Q: The target is OmpA/MotB, from Marinobacter sp. ELB17, and the most distinctive residue at the site is a lone histidine on a strand. What does the binder, a 72-residue minibinder, bring to it?
Target sequence: MLADALKSFPDHLISIQGHSDSRSIAPALQSLYPTNWELSASRAASAVRVLREAGIDPSRMQAVGFADARPLVKEIDTVSRRKNRRIEVLLYPSQFKIKAYRPGGREPAR
Starting binder sequence: SDDDDEAAAKARFKKIRDLMKKKPADADLIIFLSEGDDDYTVAKALRSGANVTLIFANTPEEIEEAKKKIFQ

Modelled complex:
Amino acid sequence: MLADALKSFPDHLISIQGHSDSRSIAPALQSLYPTNWELSASRAASAVRVLREAGIDPSRMQAVGFADARPLVKEIDTVSRRKNRRIEVLLYPSQFKIKAYRPGGREPAR
Amino acid sequence: SDDDDEAAAKARFKKIRDLMKKKPADADLIIFLSEGDDDYTVAKALRSGANVTLIFANTPEEIEEAKKKIFQ
Repeated sequence: MLADALKSFPDHLISIQGHSDSRSIAPALQSLYPTNWELSASRAASAVRVLREAGIDPSRMQAVGFADARPLVKEIDTVSRRKNRRIEVLLYPSQFKIKAYRPGGREPAR
Repeated sequence: SDDDDEAAAKARFKKIRDLMKKKPADADLIIFLSEGDDDYTVAKALRSGANVTLIFANTPEEIEEAKKKIFQ
């Protein structure tokens, strides 16, 4: 379980980022997920729930949805679409006493 | 069987933990959990360790180079 690995880094914050492919939501799901924004955000929230149930402190986590706005690869076939349908888990050192948040960027520590 | 799947998942997560121990102190870690087959769920991805990729990165250039190497 990924949670066991994350427990070894108690001084890190965790940003859980949901991503979709570019296809529209199936009609059967549109009442729950009208767009890929809702789908990707809900997918990220589901990951938070699973990790919390496995013992990760919820104060370390956030859930973010990006829909299909940040593709990993150009979508040309089923394989490329699977690569874009993903969760990215950003684990970064907490300089919480310095109040720095760095989702893929880095701010110089003092 | 379920026992074989659990053993495979434990082995994958041991490898993942061993790789994570190599993280430089100041680096960020990005863990990619891609969908596999049509029955993908977030819970299965987090428990199985299949289709998991790790990138350690301090700069946007390192991220882009690693992405090209792994996914393209």

A: That histidine is His12, and the binder's Lys23 lies against it and hydrogen-bonds to it. Nearby, binder strand 26-33 pairs with target strand 86-93, while binder Phe13 and Leu46 cover the target's Met1 and Leu2. Structures and effects alike are a prediction model's output, scored at the interface and untested by experiment.

Q: The first step is A25I + L33D. What do these residues do in the template?

A: Ala25, in a loop, just reaches the target's Pro93. Leu33, on the strand, covers Leu2 and Ile87 and pairs with Ile87 through the backbone. The double mutation is predicted to weaken binding greatly, so the template stays. The model can't place the variant reliably, so no new contacts can be read. An acid in Leu33's nonpolar surroundings is a likely problem.

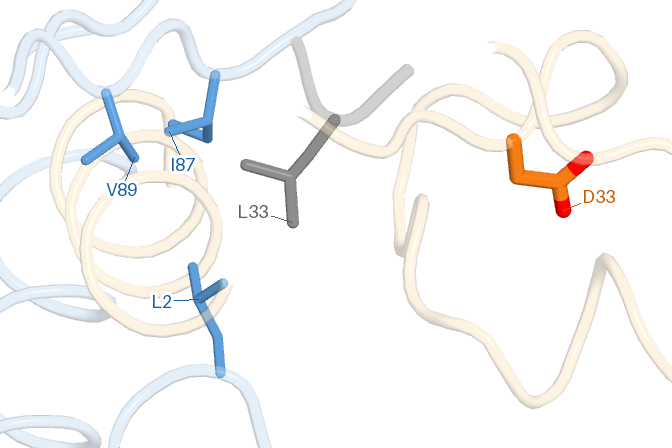
L33D laid onto the earlier design's pose, with the old side chain gray, the new one orange and the target's Leu2, Ile87 and Val89 blue. In every panel, a dashed line is a polar contact in that particular model; the text goes by what most predictions agree on, which may be fewer bonds.

Q: Next comes F13D + N58Q, on helix 1 and in a loop. What is at stake?

A: Phe13 rests on the target's Met1 and Leu2, while Asn58 only brushes Arg106. Predicted affinity is far lower, and the template is unchanged. Again the model settles on no reliable pose. Asp13 probably suits Met1 and Leu2 poorly, being charged and small where Phe is large and nonpolar.

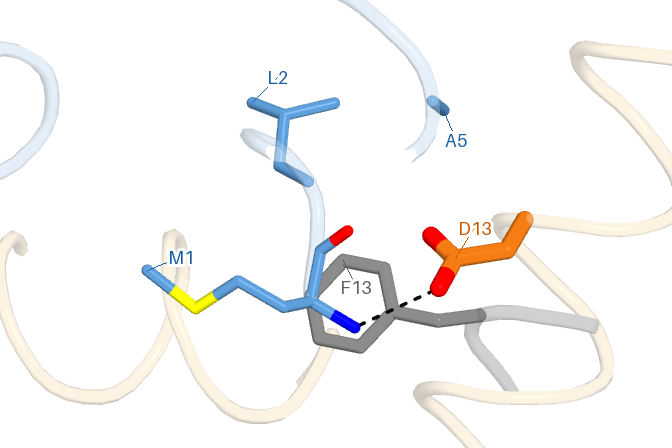
F13D beside the target's Met1, Leu2 and Ala5.

Q: The third step is I30L + L46R. What do the originals touch?

A: Ile30, on the strand, makes slight contact with the target's Glu88, Val89 and Leu90. Leu46, on helix 2, sits among Met1, Leu2, Ala47, Val50 and Leu51, and its backbone bonds to Leu2's. The pair is expected to hurt binding badly, and neither mutation is kept. The variant's placement is too uncertain to show contacts, but a charged Arg46 is likely unwelcome in that nonpolar cluster.

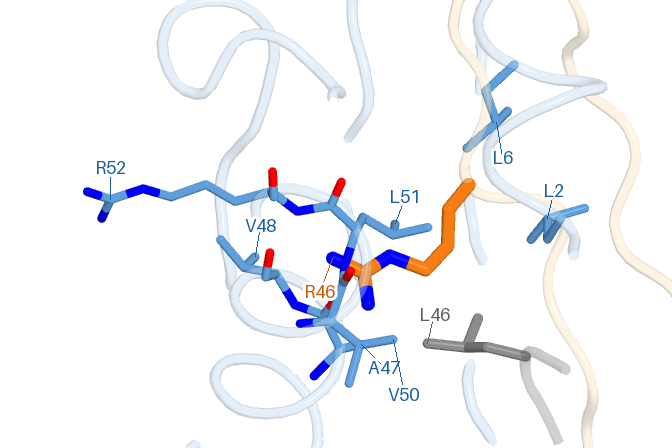
L46R laid onto the earlier design's pose, near the target's Leu2, Ala47, Val50 and Leu51.

Q: What about R17A + F32H?

A: Arg17, on helix 1, lies against the target's Ala5; Phe32, on the strand, touches Leu72 and Glu88. Together the mutations are predicted to impair binding, and the template stands. Ala17 has no lasting contact. His32 rests on Arg86 and hydrogen-bonds to Glu88 but gives up Leu72, and Ile30 now touches Glu88. The lost contacts with Ala5 and Leu72 may outweigh the new polar ones.

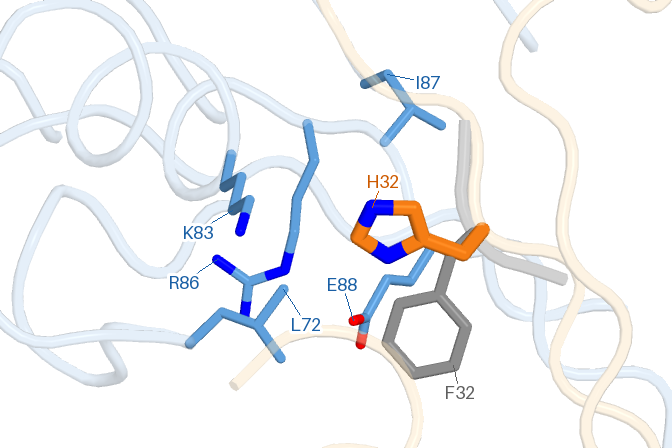
F32H near the target's Leu72, Lys83, Arg86, Ile87 and Glu88.

Q: R17K + K23N returns to Arg17 and reaches the lysine at His12. How does it fare?

A: Arg17 touches the target's Ala5, and Lys23 both covers and hydrogen-bonds to His12. Predicted affinity drops sharply, and the template is kept. No dependable pose emerges. Lys17 preserves the positive charge, so charge at 17 can't be the explanation; the shorter, neutral Asn23 may lose its hold on His12.

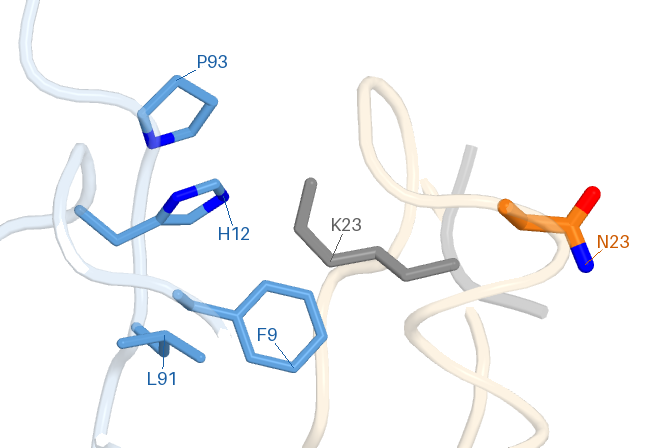
K23N laid onto the earlier design's pose, near the target's Phe9, His12, Leu91 and Pro93.

Q: L29S + L33Y changes two strand leucines. What do they hold?

A: Leu29 covers the target's Leu91, and Leu33 covers Leu2 and Ile87; each also pairs with the target strand through its backbone. The change is predicted to weaken binding by a wide margin, leaving the template as it was. The model finds no trustworthy arrangement. Ser29 is small and polar, Tyr33 bulkier than leucine, and either could disturb this nonpolar surface.

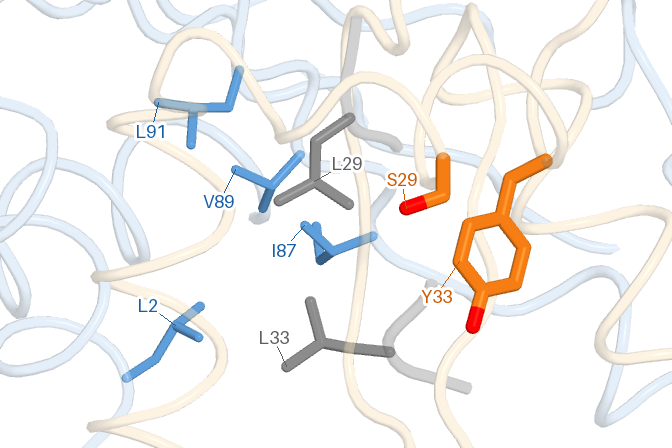
L33Y and L29S laid onto the earlier design's pose, near the target's Leu2, Ile87, Val89 and Leu91.

Q: I31L + L46V swaps nonpolar residues for nonpolar ones. Is that gentler?

A: Ile31 covers and backbone-pairs with the target's Val89, and Leu46 fills the cluster around Leu2, Ala47, Val50 and Leu51. Even so, the step is expected to hurt binding severely, and the template remains. With no reliable pose, contacts offer no explanation; shape may matter here, since valine is smaller than leucine and Leu31 branches differently from isoleucine.

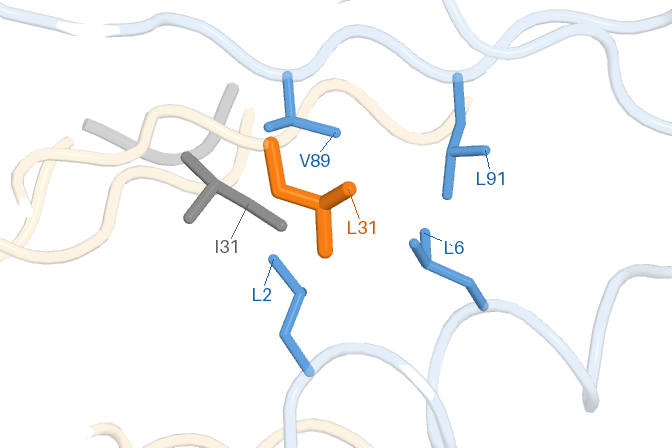
I31L near the target's Leu2, Leu6, Val89 and Leu91.

Q: Now E35F + R47K. What does the glutamate do?

A: Glu35, in a loop, forms salt bridges with the target's Arg43 and Arg85 and pairs with Arg85 through the backbone. Arg47, on helix 2, lies on Met1. Predicted affinity is essentially unchanged, so the template is not replaced. Phe35 keeps the backbone pairing, adds a backbone hydrogen bond to Arg82 and spreads over Arg85, Arg86 and Ile87; Lys47 still meets Met1. The broader contact perhaps offsets the lost salt bridges.

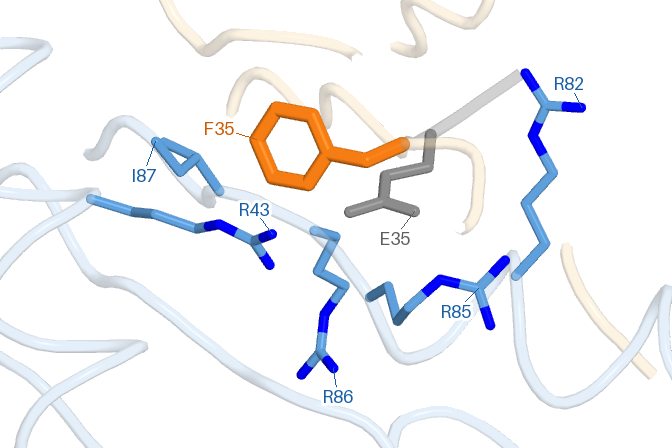
E35F among the target's Arg43, Arg82, Arg85, Arg86 and Ile87.

Q: D26N + L33R goes back to Leu33. What changes?

A: Asp26, on the strand, has no lasting contact with the target; Leu33 still covers Leu2 and Ile87. The two mutations are predicted to impair binding, and the template holds. The variant's pose isn't dependable. A charged Arg33 probably fits poorly beside Leu2 and Ile87.

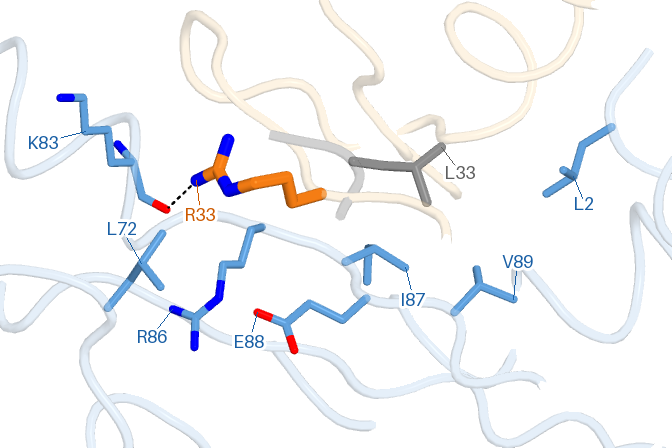
L33R near the target's Leu2, Leu72, Ile87 and Val89.

Q: The next step, A27Y + V42P, puts a ring on the strand and a proline in helix 2. What are they replacing?

A: Ala27 just grazes the target's Pro93, and Val42 touches Arg43, Ser46 and Ala47. Together they are predicted to strengthen binding greatly, and both enter the template. The binder shifts. Pro42 keeps Val42's contacts and adds Ile87, while Tyr27 finds no steady partner. Arg17 gains Asp4, Asp28 trades Leu90 for Pro93, and Leu29 gains Tyr92 but loses its backbone pairing with Leu91. Lys23 also loses its hydrogen bond to His12. Pro42's added nonpolar contact may help, but the pair can't be separated.

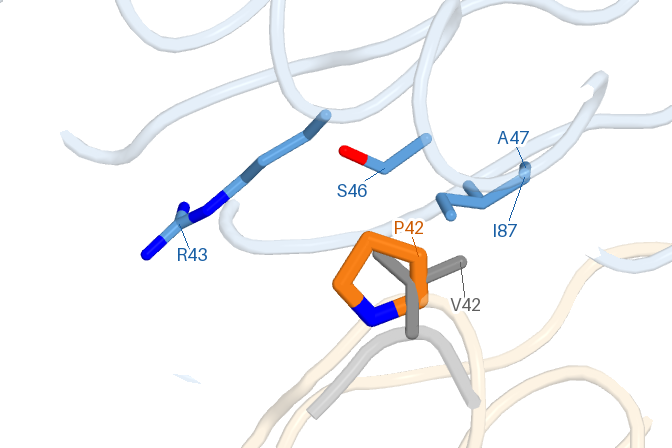
V42P near the target's Arg43, Ser46, Ala47 and Ile87.

Q: On this new template, F13Y + S34Y adds two hydroxylated rings. What do the old residues do?

A: Phe13 still covers the target's Met1 and Leu2, and Ser34, in a loop, backbone-pairs with Ile87. Predicted affinity is lower, so the template keeps Phe13 and Ser34. Tyr13 touches the same two residues. Tyr34 keeps the pairing and adds Leu2 and Val89, though Arg47 leaves Met1. These contacts don't clearly explain the loss; Tyr13's added polarity near Met1 and Leu2 may contribute.

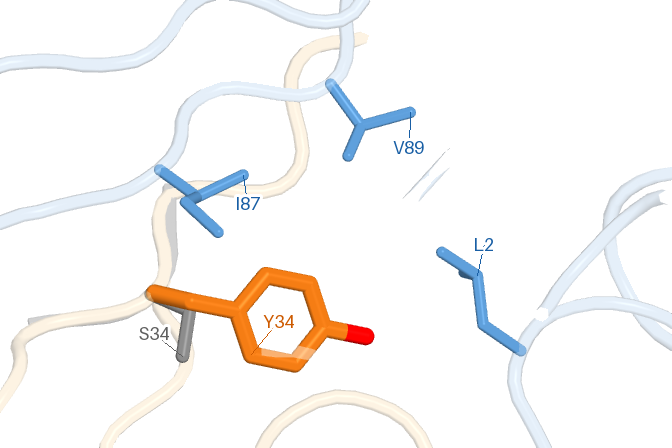
S34Y near the target's Leu2, Ile87 and Val89.

Q: And I30A + D38E?

A: In the shifted pose Ile30 covers the target's Phe9 and Leu91 and backbone-pairs with Leu91, while Asp38, in a loop, forms a salt bridge with Arg82. The step is expected to hurt binding, and the template is untouched. Ala30 has only faint contact with Val89 and Leu90, and Glu38 has no stable partner. Asp28 also leaves Pro93, and Gly36 loses its backbone pairing with Arg82, though Tyr40 gains Arg43. Alanine is probably too small to replace isoleucine's cover.

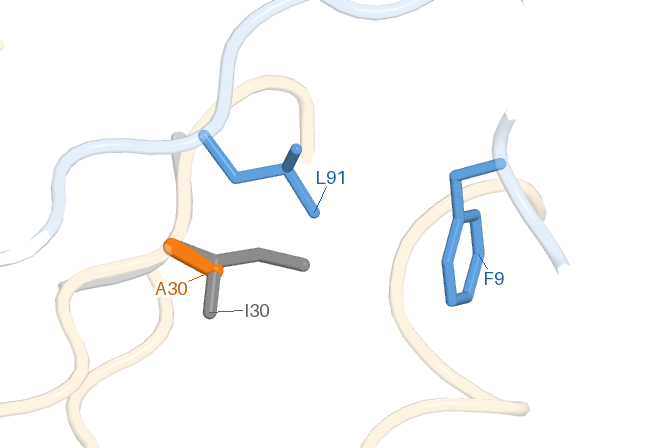
I30A near the target's Phe9 and Leu91.

Q: L33D + Y40I tries aspartate at 33 again, in the new pose. What does Tyr40 contribute?

A: Tyr40, in a loop, lies on the target's Arg86 and Ile87, and its side chain hydrogen-bonds to Ile87's backbone. Leu33 now touches Leu72, Arg86 and Glu88. The combination is predicted to weaken binding drastically, and the template survives. The binder shifts again: Asp33 comes only loosely near Arg82 and Arg85, and Ile40 turns to the target's Tyr33, Leu39 and Arg43. Asp37 gains a salt bridge with Arg85, but Arg17, Asp28 and Leu29 lose Asp4, Pro93 and Tyr92. Isoleucine's side chain can't hydrogen-bond as Tyr40's does, a plausible part of the cost.

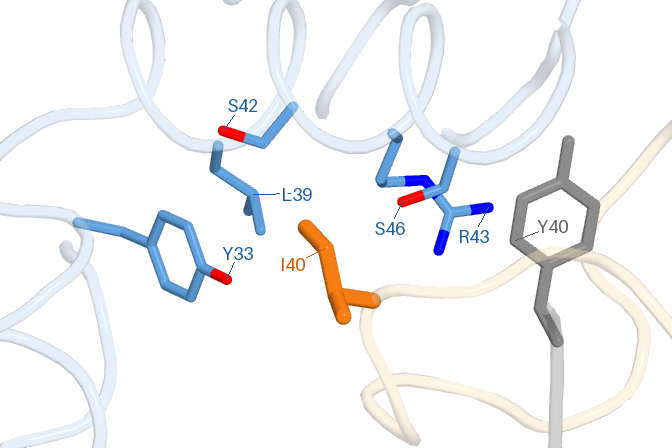
Y40I in its new pose, with the old binder laid onto it, near the target's Tyr33, Leu39, Ser42, Arg43 and Ser46.

Q: What does I31G + L46F do?

A: Ile31 now touches the target's Leu90, and Leu46 still fills the space by Leu2, Ala47, Val50 and Leu51. Predicted affinity falls steeply, and both mutations are dropped. No reliable pose is available. Gly31 has no side chain to cover Leu90, and Phe46 may be too bulky for leucine's place.

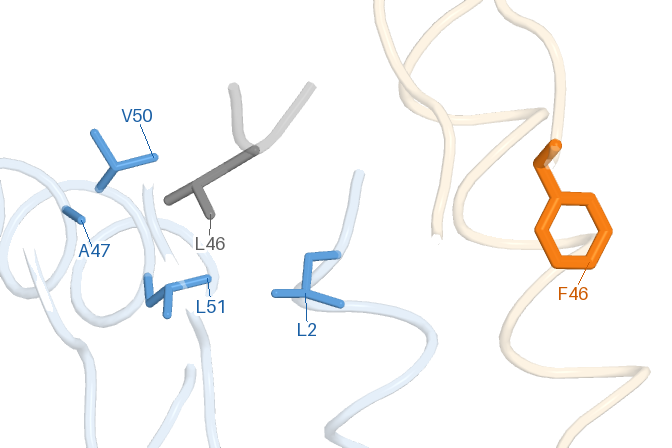
L46F laid onto the earlier design's pose, near the target's Leu2, Ala47, Val50 and Leu51.

Q: L29Y + I31Y puts two more tyrosines on the strand. How do they sit?

A: Leu29 touches the target's Leu90 and Tyr92, and Ile31 touches Leu90. The pair is predicted to impair binding greatly, so the template persists. Tyr29 keeps both contacts. Tyr31 leaves Leu90 to rest on and hydrogen-bond to Glu88, and Glu35 loses Lys83. Giving up nonpolar contact at Leu90 may matter, but the contacts don't account for so large a drop.

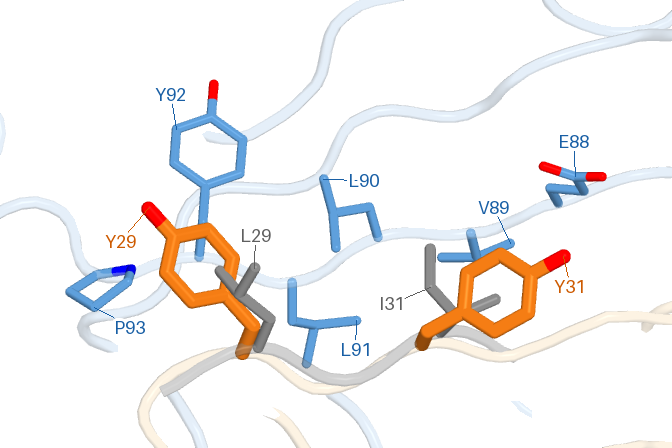
L29Y and I31Y along the target's Glu88, Val89, Leu90, Leu91, Tyr92 and Pro93.

Q: L46M + F71I looks conservative. Is it?

A: Leu46 has its usual cluster, and Phe71, on helix 3, lies on the target's Leu72. Binding is predicted to be far weaker, and the template stays put. Met46 keeps every Leu46 contact, and Ile71 touches Leu72 and Val73. Yet the pose shifts: Lys23 regains His12 and Asp28 regains Leu90, while Arg17, Asp28 and Leu29 lose Asp4, Pro93 and Tyr92. The local contacts don't explain the drop; the loss of Phe71's ring is one possibility.

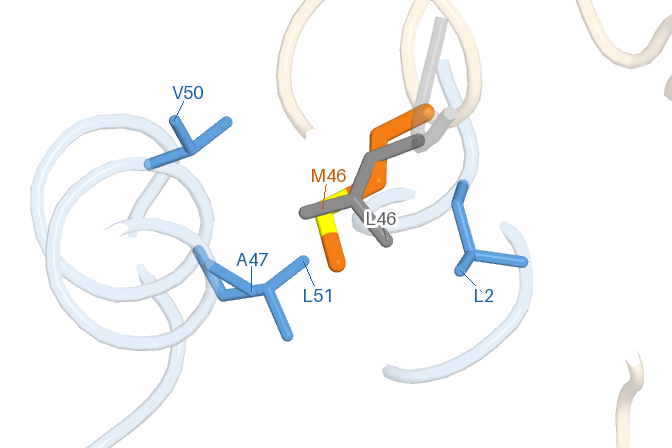
L46M near the target's Leu2, Ala47, Val50 and Leu51.

Q: Then D26K + D28Y, which replaces two strand acids. What were they doing?

A: Asp26 has no stable contact, and Asp28 touches the target's Pro93. The step is predicted to improve binding, and both mutations join the template. Lys26 takes over Pro93. Tyr28 lies against Phe9, His12 and Leu91 and backbone-pairs with Leu91. Tyr27 gains Leu90, Lys21 gains Phe9, and Arg17 trades Asp4 for Ser8; Met20 loses Ala5 and Leu29 loses Tyr92. A large aromatic residue probably suits Phe9 and Leu91 better than a small acid, though Lys26's share is unknown.

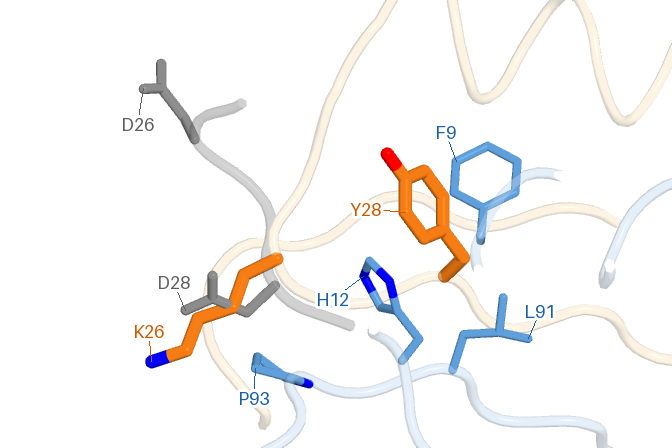
D28Y and D26K in the new pose, with the old binder laid onto it, near the target's Phe9, His12, Leu91 and Pro93.

Q: Which design finishes best?

A: The last template, carrying D26K, A27Y, D28Y and V42P, with predicted affinity far higher than the start's.
Final binder sequence: SDDDDEAAAKARFKKIRDLMKKKPAKYYLIIFLSEGDDDYTPAKALRSGANVTLIFANTPEEIEEAKKKIFQ

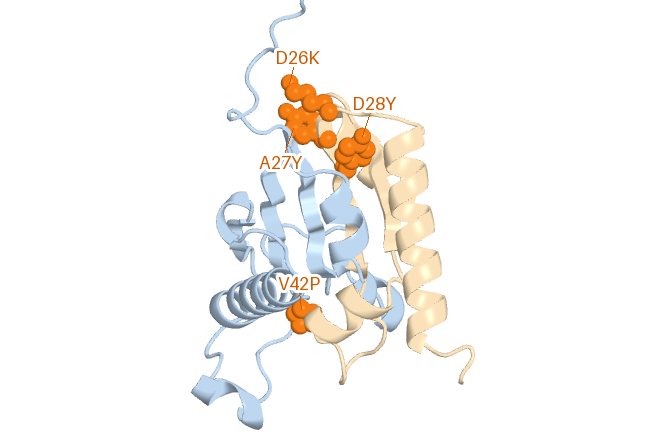
The whole final complex, with the target pale blue, the binder pale orange and the side chains that differ from the start as orange spheres.

Q: So what does this target want from a binder?

A: The predictions favor a strand that pairs with target strand 86-93 and keeps nonpolar side chains at 29, 30, 31 and 33. Every replacement tried there scores worse, though always alongside another mutation. Aspartate, arginine and tyrosine all fail to replace Leu33.

At the strand's start, they favor Tyr28 against Phe9, His12 and Leu91, with Lys26 at Pro93 and Tyr27 along Leu90, Tyr92 and Pro93. Those gains came in pairs, as did Pro42's by Arg43, Ser46 and Ala47, so individual credit stays open.

On the helices, they favor Phe13 over Met1 and Leu2, and Leu46 by Ala47, Val50 and Leu51. Arginine, valine, phenylalanine and methionine at 46 all accompany large losses. Phe71 at Leu72, and Tyr40 with its hydrogen bond to Ile87's backbone, also look worth keeping, on one paired test each.

What to avoid, on this evidence, is charge at 13, 33 or 46, and shrinking Ile30 or Ile31. Position 35 seems more forgiving: phenylalanine there, tested with R47K, leaves predicted affinity about level.